A nanobody against an ABM domain-containing protein

The binder covered a patch of an ABM domain-containing protein where helices lie beside beta strands. The strands offered aromatic and aliphatic side chains, while the helices carried a mixture of charged and hydrophobic ones.

The target sequence was: MSQPYGFILHAKTRPEKAEAFEALFRAYVEPSRREDGCIEYHMLRDHADPTLFIFYEIWQSKAHLDVHSALPHMRAFHEQRMAFLERDFEIRLIDMLSPSSASR

The binder was a nanobody, and its starting sequence was: QVQLVQSGGGLVQAGGSLRLSCAASVRISSINFMGWYRQAPGKQRELVADIISGGDTFYADSGKGRFTISRDNAKNTVYLQMNRLKPEDTAVYYCHAISYTREGGAAWGQGTQVTVSS

This is the structural model for those sequences.
Amino acid sequence: MSQPYGFILHAKTRPEKAEAFEALFRAYVEPSRREDGCIEYHMLRDHADPTLFIFYEIWQSKAHLDVHSALPHMRAFHEQRMAFLERDFEIRLIDMLSPSSASR
Amino acid sequence: QVQLVQSGGGLVQAGGSLRLSCAASVRISSINFMGWYRQAPGKQRELVADIISGGDTFYADSGKGRFTISRDNAKNTVYLQMNRLKPEDTAVYYCHAISYTREGGAAWGQGTQVTVSS
Repeated sequence: MSQPYGFILHAKTRPEKAEAFEALFRAYVEPSRREDGCIEYHMLRDHADPTLFIFYEIWQSKAHLDVHSALPHMRAFHEQRMAFLERDFEIRLIDMLSPSSASR
Repeated sequence: QVQLVQSGGGLVQAGGSLRLSCAASVRISSINFMGWYRQAPGKQRELVADIISGGDTFYADSGKGRFTISRDNAKNTVYLQMNRLKPEDTAVYYCHAISYTREGGAAWGQGTQVTVSS
């Protein structure tokens, strides 16, 4: 079985940037899910902290993630991310131990 | 945790050149983003240039055409060659890395002062 490339990413936004960040990344969810090699892409927000966004992503390989990271809109966000974020990304590599409960 | 150790920097006259170096504690080919930010007094850190694990490079407009980022996988080192320096390039330069293979995700170098005199 291939080894998918998965992670949990925490994006802690500045309070005044939270709405803008949410609107921006809500627009990216469906296009990201349609990318080759995207297995899981879920945008979440901490229940208690409305400025803490969490991304659960599984990609078929690191190479697929590299293609995603190089897309023009992802590069544009990477360039300006610190204007949105209170602190830099926190990322934890994960293994997907069970299949998705959602069909697809 | 990825550790980043910077070298280079210093004082140079306008029109001059400097090369910044950043050595990583892990293989740089596994680092998803690695590159350079700068911060002038009273300003936010801004991206100068980076290189992604697949090899693509990016340059902010402020240094495009004058700055070149490169990497040496054997030495686990990324370089920023800065040519035709201007006083506006005066800042503390920080090496930065994001790796999805380590807890915490992001790492910063200690910073090095670049001062360009007119």

Residues are numbered sequentially along each chain, without an antibody numbering scheme. All structures and binding effects were computed, not measured. Each variant was built from and compared with the reference, the best design up to that point.

With F58M and Y100Q introduced, binding was predicted to weaken. F58 in CDR2 had rested on the target's R75 and E79, and Y100 in CDR3 on its Y5, F7, L65 and I91. The variant could not be placed reliably. Losing two rings that covered nonpolar surface was a plausible cause, though their shares could not be separated.

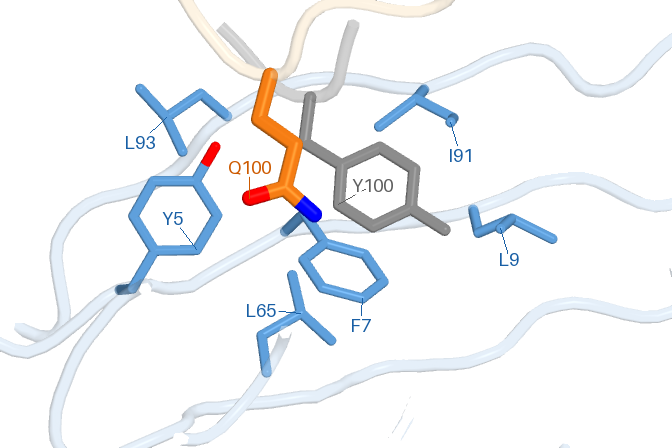
Y100Q laid onto the earlier pose near target Y5, F7, L65 and I91, with the old side chain gray, the new one orange and target residues blue. Here and below, any dashes link polar atoms that lie close in one sampled model; only those that persist from model to model count as bonds in the text.

The I52F and Y100I variant showed poorer predicted binding, with no dependable pose. I52 in CDR2 had touched the target's A70. Isoleucine kept position 100 hydrophobic but lacked tyrosine's reach, so either that shortfall or the added bulk at 52 could have mattered.

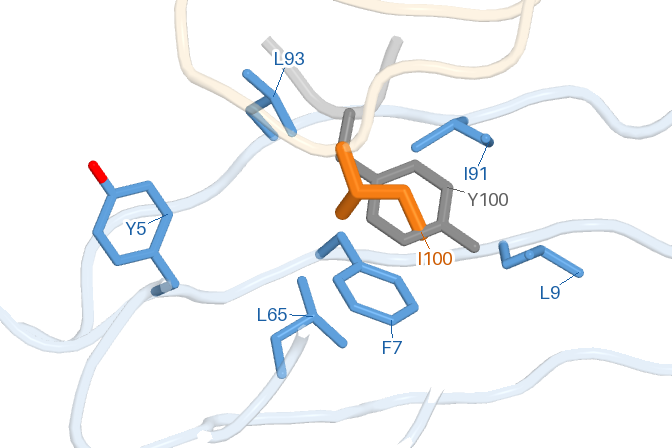
Y100I beside target Y5, F7, L65 and I91.

Predicted affinity after N32L and S53N stood below the reference's. N32 in CDR1 had grazed the target's Y5, K62, L65 and D66, while S53 in CDR2 hydrogen-bonded to D66. The new placement was uncertain, but both mutations altered polar groups near that aspartate, which leucine cannot hydrogen-bond to with its side chain.

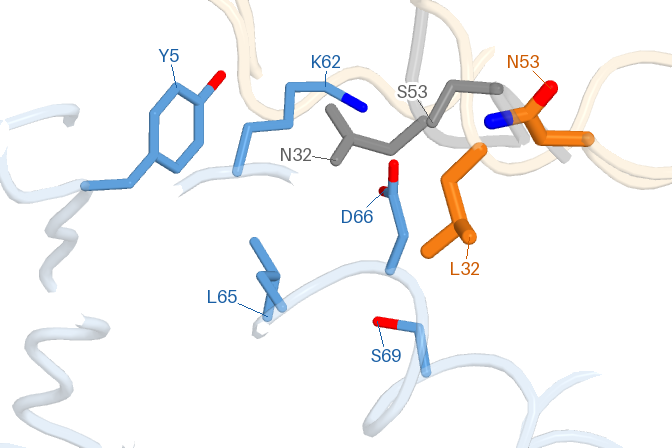
S53N and N32L near target K62, L65, D66 and S69.

Given G54K and I98Y, the variant was expected to fall short of the reference. G54 in CDR2 had lain near the target's D66, and I98 in CDR3 had brushed its H78, R81, D88, F89 and I91. Both replacements added bulk and polar groups, but without a trustworthy pose neither could be singled out.

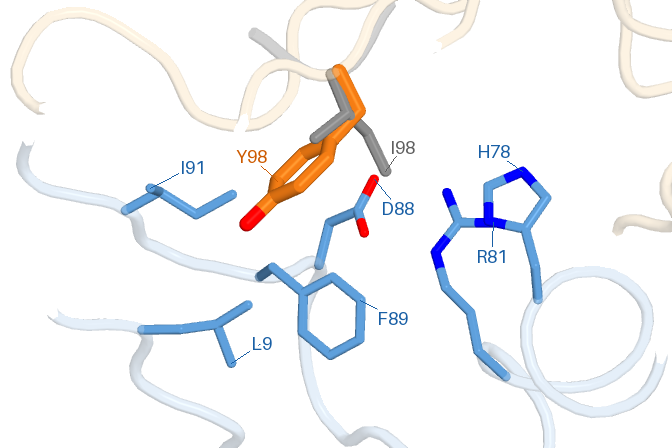
I98Y laid onto the earlier pose near target H78, R81, F89 and I91.

F58K with Y100V gave a predicted loss of affinity, and the complex was again unresolved. Lysine replaced the ring lying on the target's R75 and E79, while valine was probably too short to span the hydrophobic patch that Y100 had covered.

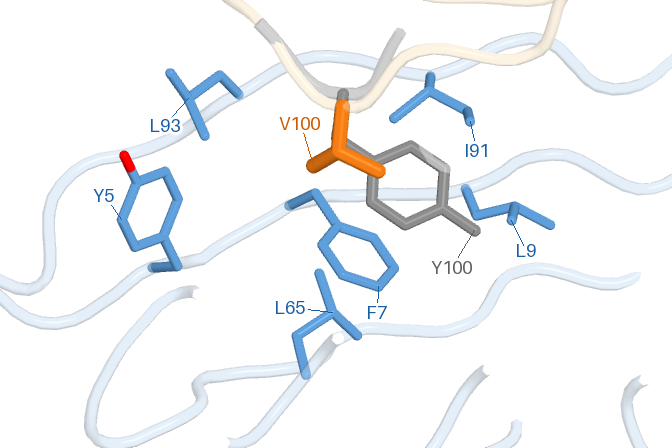
Y100V beside target Y5, F7, L65 and I91.

The S30D and T101S variant was predicted to gain affinity, and it became the reference. Position 30 in CDR1 only skimmed the target's K62, before and after. Position 101 in CDR3 traded light contact with the target's Y5 and L93 for light contact with I91 and L93. Aspartate may have attracted the lysine, but these faint contacts did not explain the gain.

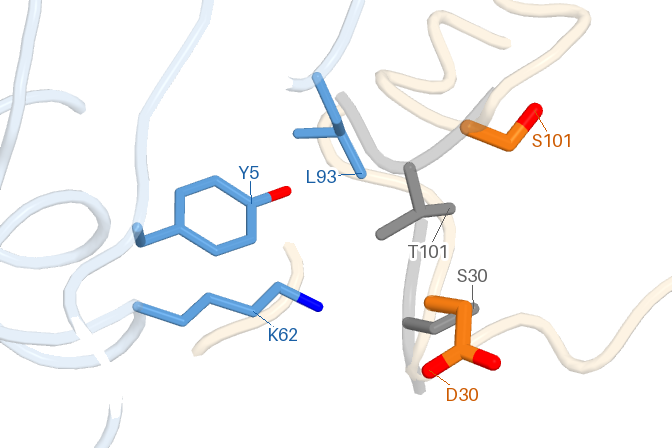
T101S and S30D near target Y5, K62 and L93.

When Y100W and R102P were introduced, modelled binding weakened sharply and no clear pose remained. R102 in CDR3 had sat near the target's R92, so replacing it removed a possible repulsion. However, proline restricts the backbone, and tryptophan may have been too wide for tyrosine's place.

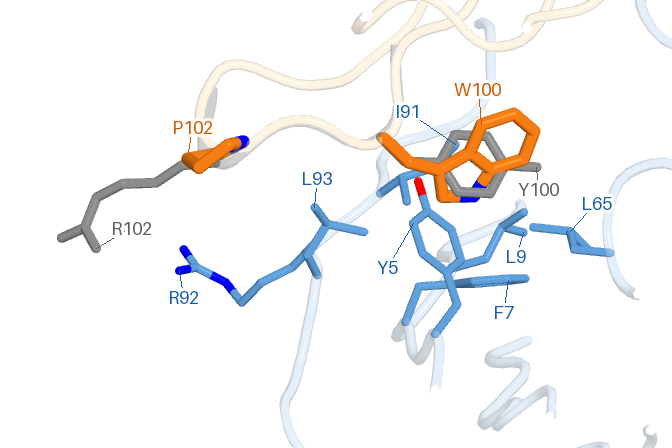
Y100W and R102P near target F7, L65, I91 and R92.

The H96R and Y100R variant showed much poorer predicted binding and could not be positioned with confidence. H96 in CDR3 had hydrogen-bonded to the target's R81 and D88. An arginine there could repel R81, while one at 100 would bring charge to a largely hydrophobic patch.

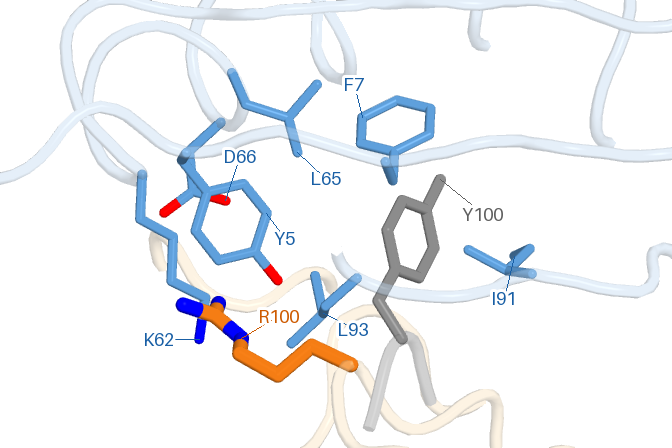
Y100R laid onto the earlier pose near target Y5, F7, L65 and I91.

Computed affinity after I98F stood far above the reference's, and this variant took its place. Where isoleucine had only brushed the target's H78, R81 and I91, phenylalanine packed against H78, F89 and I91, apparently filling spare room between helix and strand. The earlier loss with tyrosine here could have come from its hydroxyl or from G54K.

Other contacts shifted too. The binder's N32 gained hydrogen bonds to target D66 and S69, and its F33 settled on R75. Hydrogen bonds from binder D50 to target H78 and from binder S53 to target D66 disappeared, as did binder D56's contact with A70.

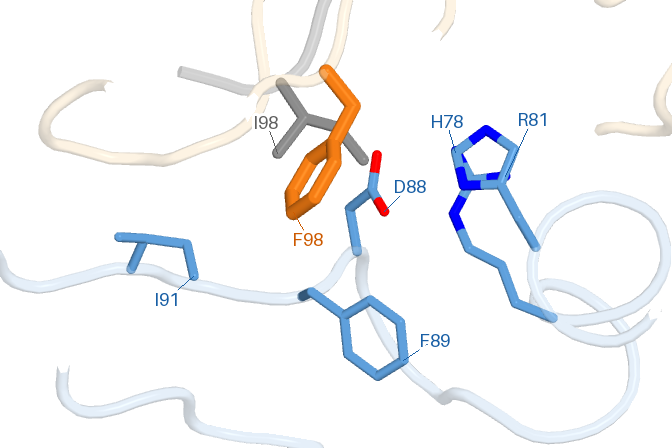
I98F among target H78, R81, F89 and I91.

Given D50I and F58K, the variant was expected to bind far less well than the new reference. In CDR2, D50 had lightly touched the target's H78, whereas isoleucine grazed A70 and R75. F58 had rested on target E79, but lysine found no lasting partner. The binder's Y100 also exchanged target M74 for I91. A looser CDR2 grip on the helix was a likely cause.

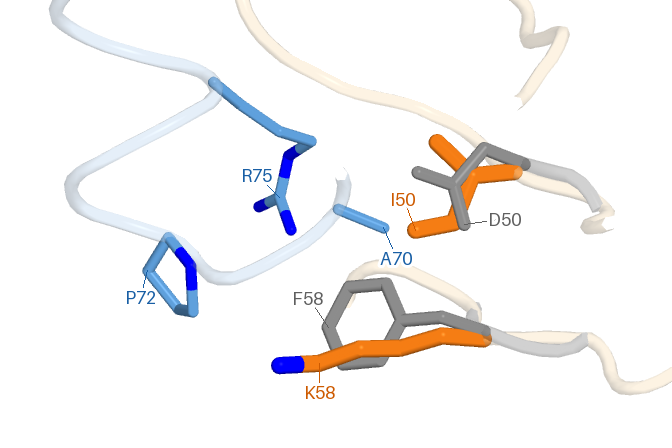
D50I and F58K near target A70, P72 and R75, with the old binder laid onto the new pose.

I52W with F58K gave a predicted drop in affinity. Isoleucine had packed against the target's R75, but tryptophan lay on A70 instead. K58 retained contact with target E79, and the binder's Y100 picked up I91. The large ring may have gained little by swapping a long arginine for a small alanine.

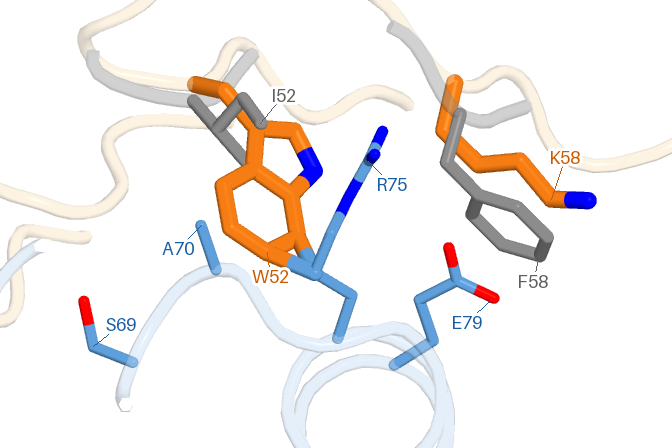
I52W and F58K near target A70, R75 and E79.

The F58K variant was predicted to roughly keep the reference's affinity, and was not carried forward. Lysine lay against the target's R75 and E79 and formed a salt bridge with E79. The binder's D50 and D56 gained a salt bridge and a backbone hydrogen bond, respectively, with R75, while its Y100 traded M74 for I91. Charge pairing seemed to compensate for the missing ring, so F58K alone did not explain the losses in the pairs containing it.

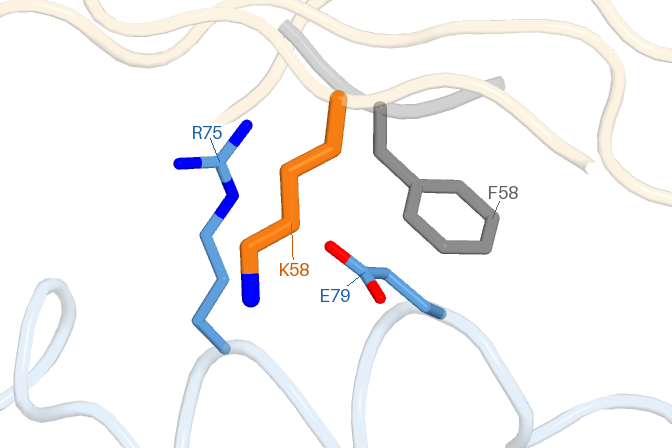
F58K beside target R75 and E79.

With Y100S introduced, binding was predicted to weaken greatly, and the binder had no settled position. Tyrosine had covered the target's F7, L9, L65, S69 and M74. Serine kept a hydroxyl but lost the ring and its reach. This single mutation suggested that Y100 anchored the interface, consistent with every earlier replacement there.

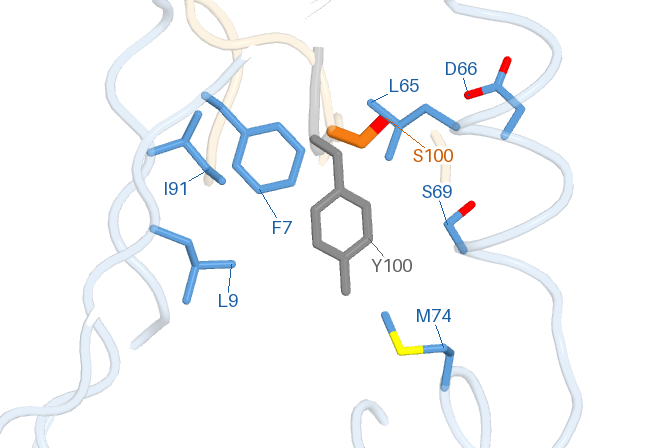
Y100S laid onto the earlier pose near target F7, L9, L65, S69 and M74.

The D50I and S53N variant showed far poorer modelled binding, without a credible pose. In the reference, D50 only just reached the target's H78 and S53 had no stable partner, so lost contacts did not account for the result.

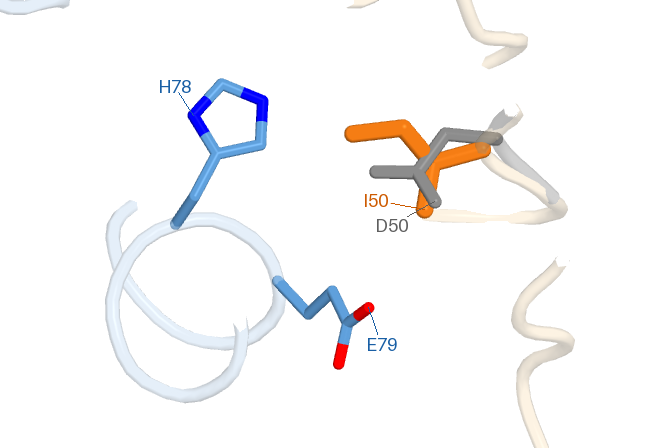
D50I laid onto the earlier pose near target H78 and E79.

Predicted affinity after F33Y and D56E stood far below the reference's. In CDR1, Y33 preserved phenylalanine's packing on the target's R75 and H78 and added a hydrogen bond to the S69 backbone. In CDR2, however, D56's salt bridge with target R75 dwindled to a faint touch with glutamate, and the binder's Y100 lost M74. The new bond may not have repaid those losses.

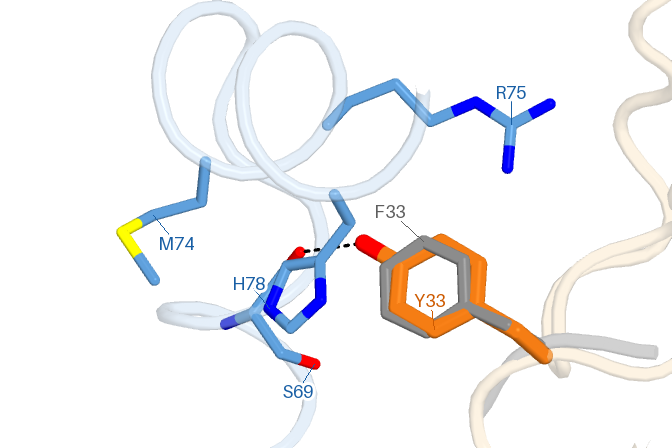
F33Y near target S69, M74, R75 and H78.

Given F58Y and E103M, the variant was expected to fall well short of the reference, and its pose was uncertain. F58 had lain on the target's E79. E103 in CDR3 had packed on target R92 and hydrogen-bonded to the L93 backbone. Methionine removed a negative charge beside that arginine, though the new hydroxyl at 58 could also have contributed.

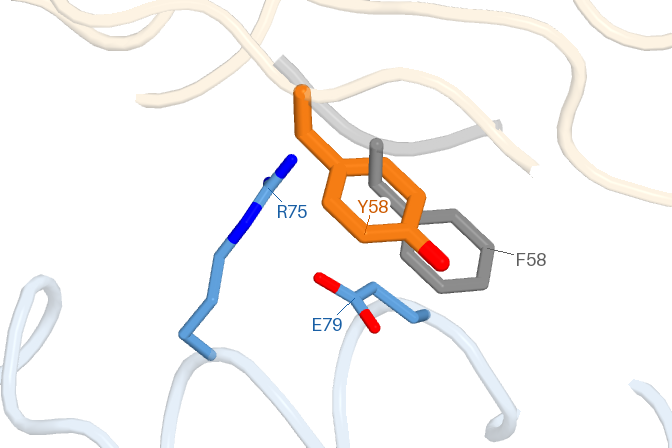
F58Y beside target R75 and E79.

D50I with I52W gave a predicted gain in affinity and became the reference. Position 50 went from grazing the target's H78 to packing on E79, and position 52 extended its contact from R75 alone to R75 and H78. The binder's F33 left R75 and joined F98 on target R81, and its Y100 gained a hydrogen bond to H78, while framework residue Y37 lost its bond to R81.

Each mutation had previously appeared only in pairs predicted to bind worse. Together, they may have formed a continuous nonpolar surface against the helix, whose charged residues also have hydrocarbon stems. Neither was tested alone, so the credit belonged to the pair.

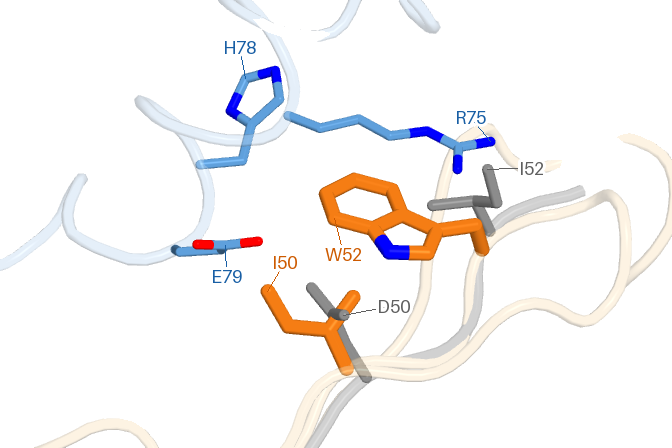
I52W and D50I beside target R75, H78 and E79.

The E103F variant was predicted to lose affinity. Glutamate had lain against the target's R92 and hydrogen-bonded to its L93 backbone, whereas phenylalanine made no sustained contact. The binder's F98 also lost target R81, and its Y100 lost L9 and the bond to H78. E103 therefore seemed to help hold CDR3 in place.

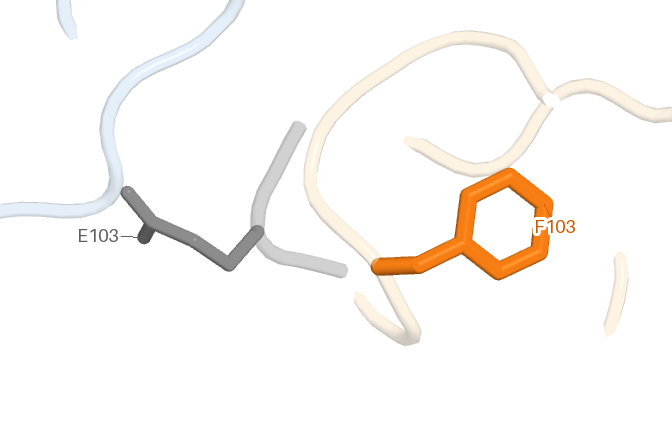
E103F with the old binder laid onto the new pose, where no target residue was close enough to draw.

The best design overall carried S30D, D50I, I52W, I98F and T101S. It had a confidently modelled interface and was predicted to bind far better than the starting nanobody.

Its sequence was: QVQLVQSGGGLVQAGGSLRLSCAASVRISDINFMGWYRQAPGKQRELVAIIWSGGDTFYADSGKGRFTISRDNAKNTVYLQMNRLKPEDTAVYYCHAFSYSREGGAAWGQGTQVTVSS

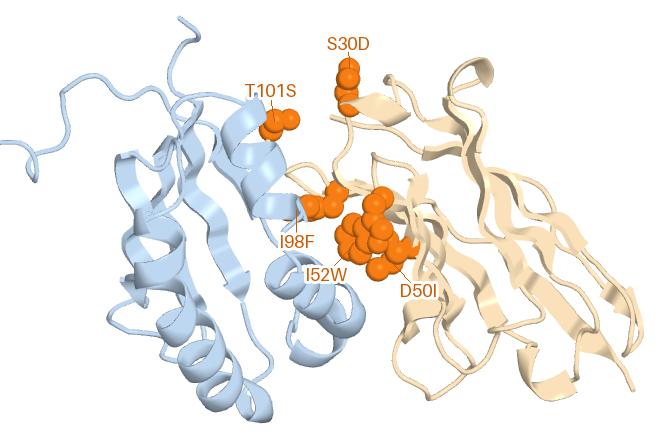
The final complex, with the target pale blue, the binder pale orange and the side chains that differ from the start as orange spheres.

For this target, the predictions favored two aromatics in CDR3: tyrosine at 100, covering target F7, L9, L65, M74 and I91, and phenylalanine at 98, against R81, F89 and I91. Along the target's helix from R75 to E79, they favored binder I50 and W52 together, beside F33 and F58. Lysine at 58 was also tolerated, when tested alone before that pair was added.

Around this core, the favored design kept polar partners: binder N32 for target D66 and S69, D56 for R75, H96 for D88, and E103 for R92 and the L93 backbone. It also carried D30 and S101, whose benefit was predicted only jointly. The predictions argued against shrinking or replacing Y100, putting a hydrophobic residue at 103, combining F33Y with D56E, or pairing either D50I or I52W with F58K.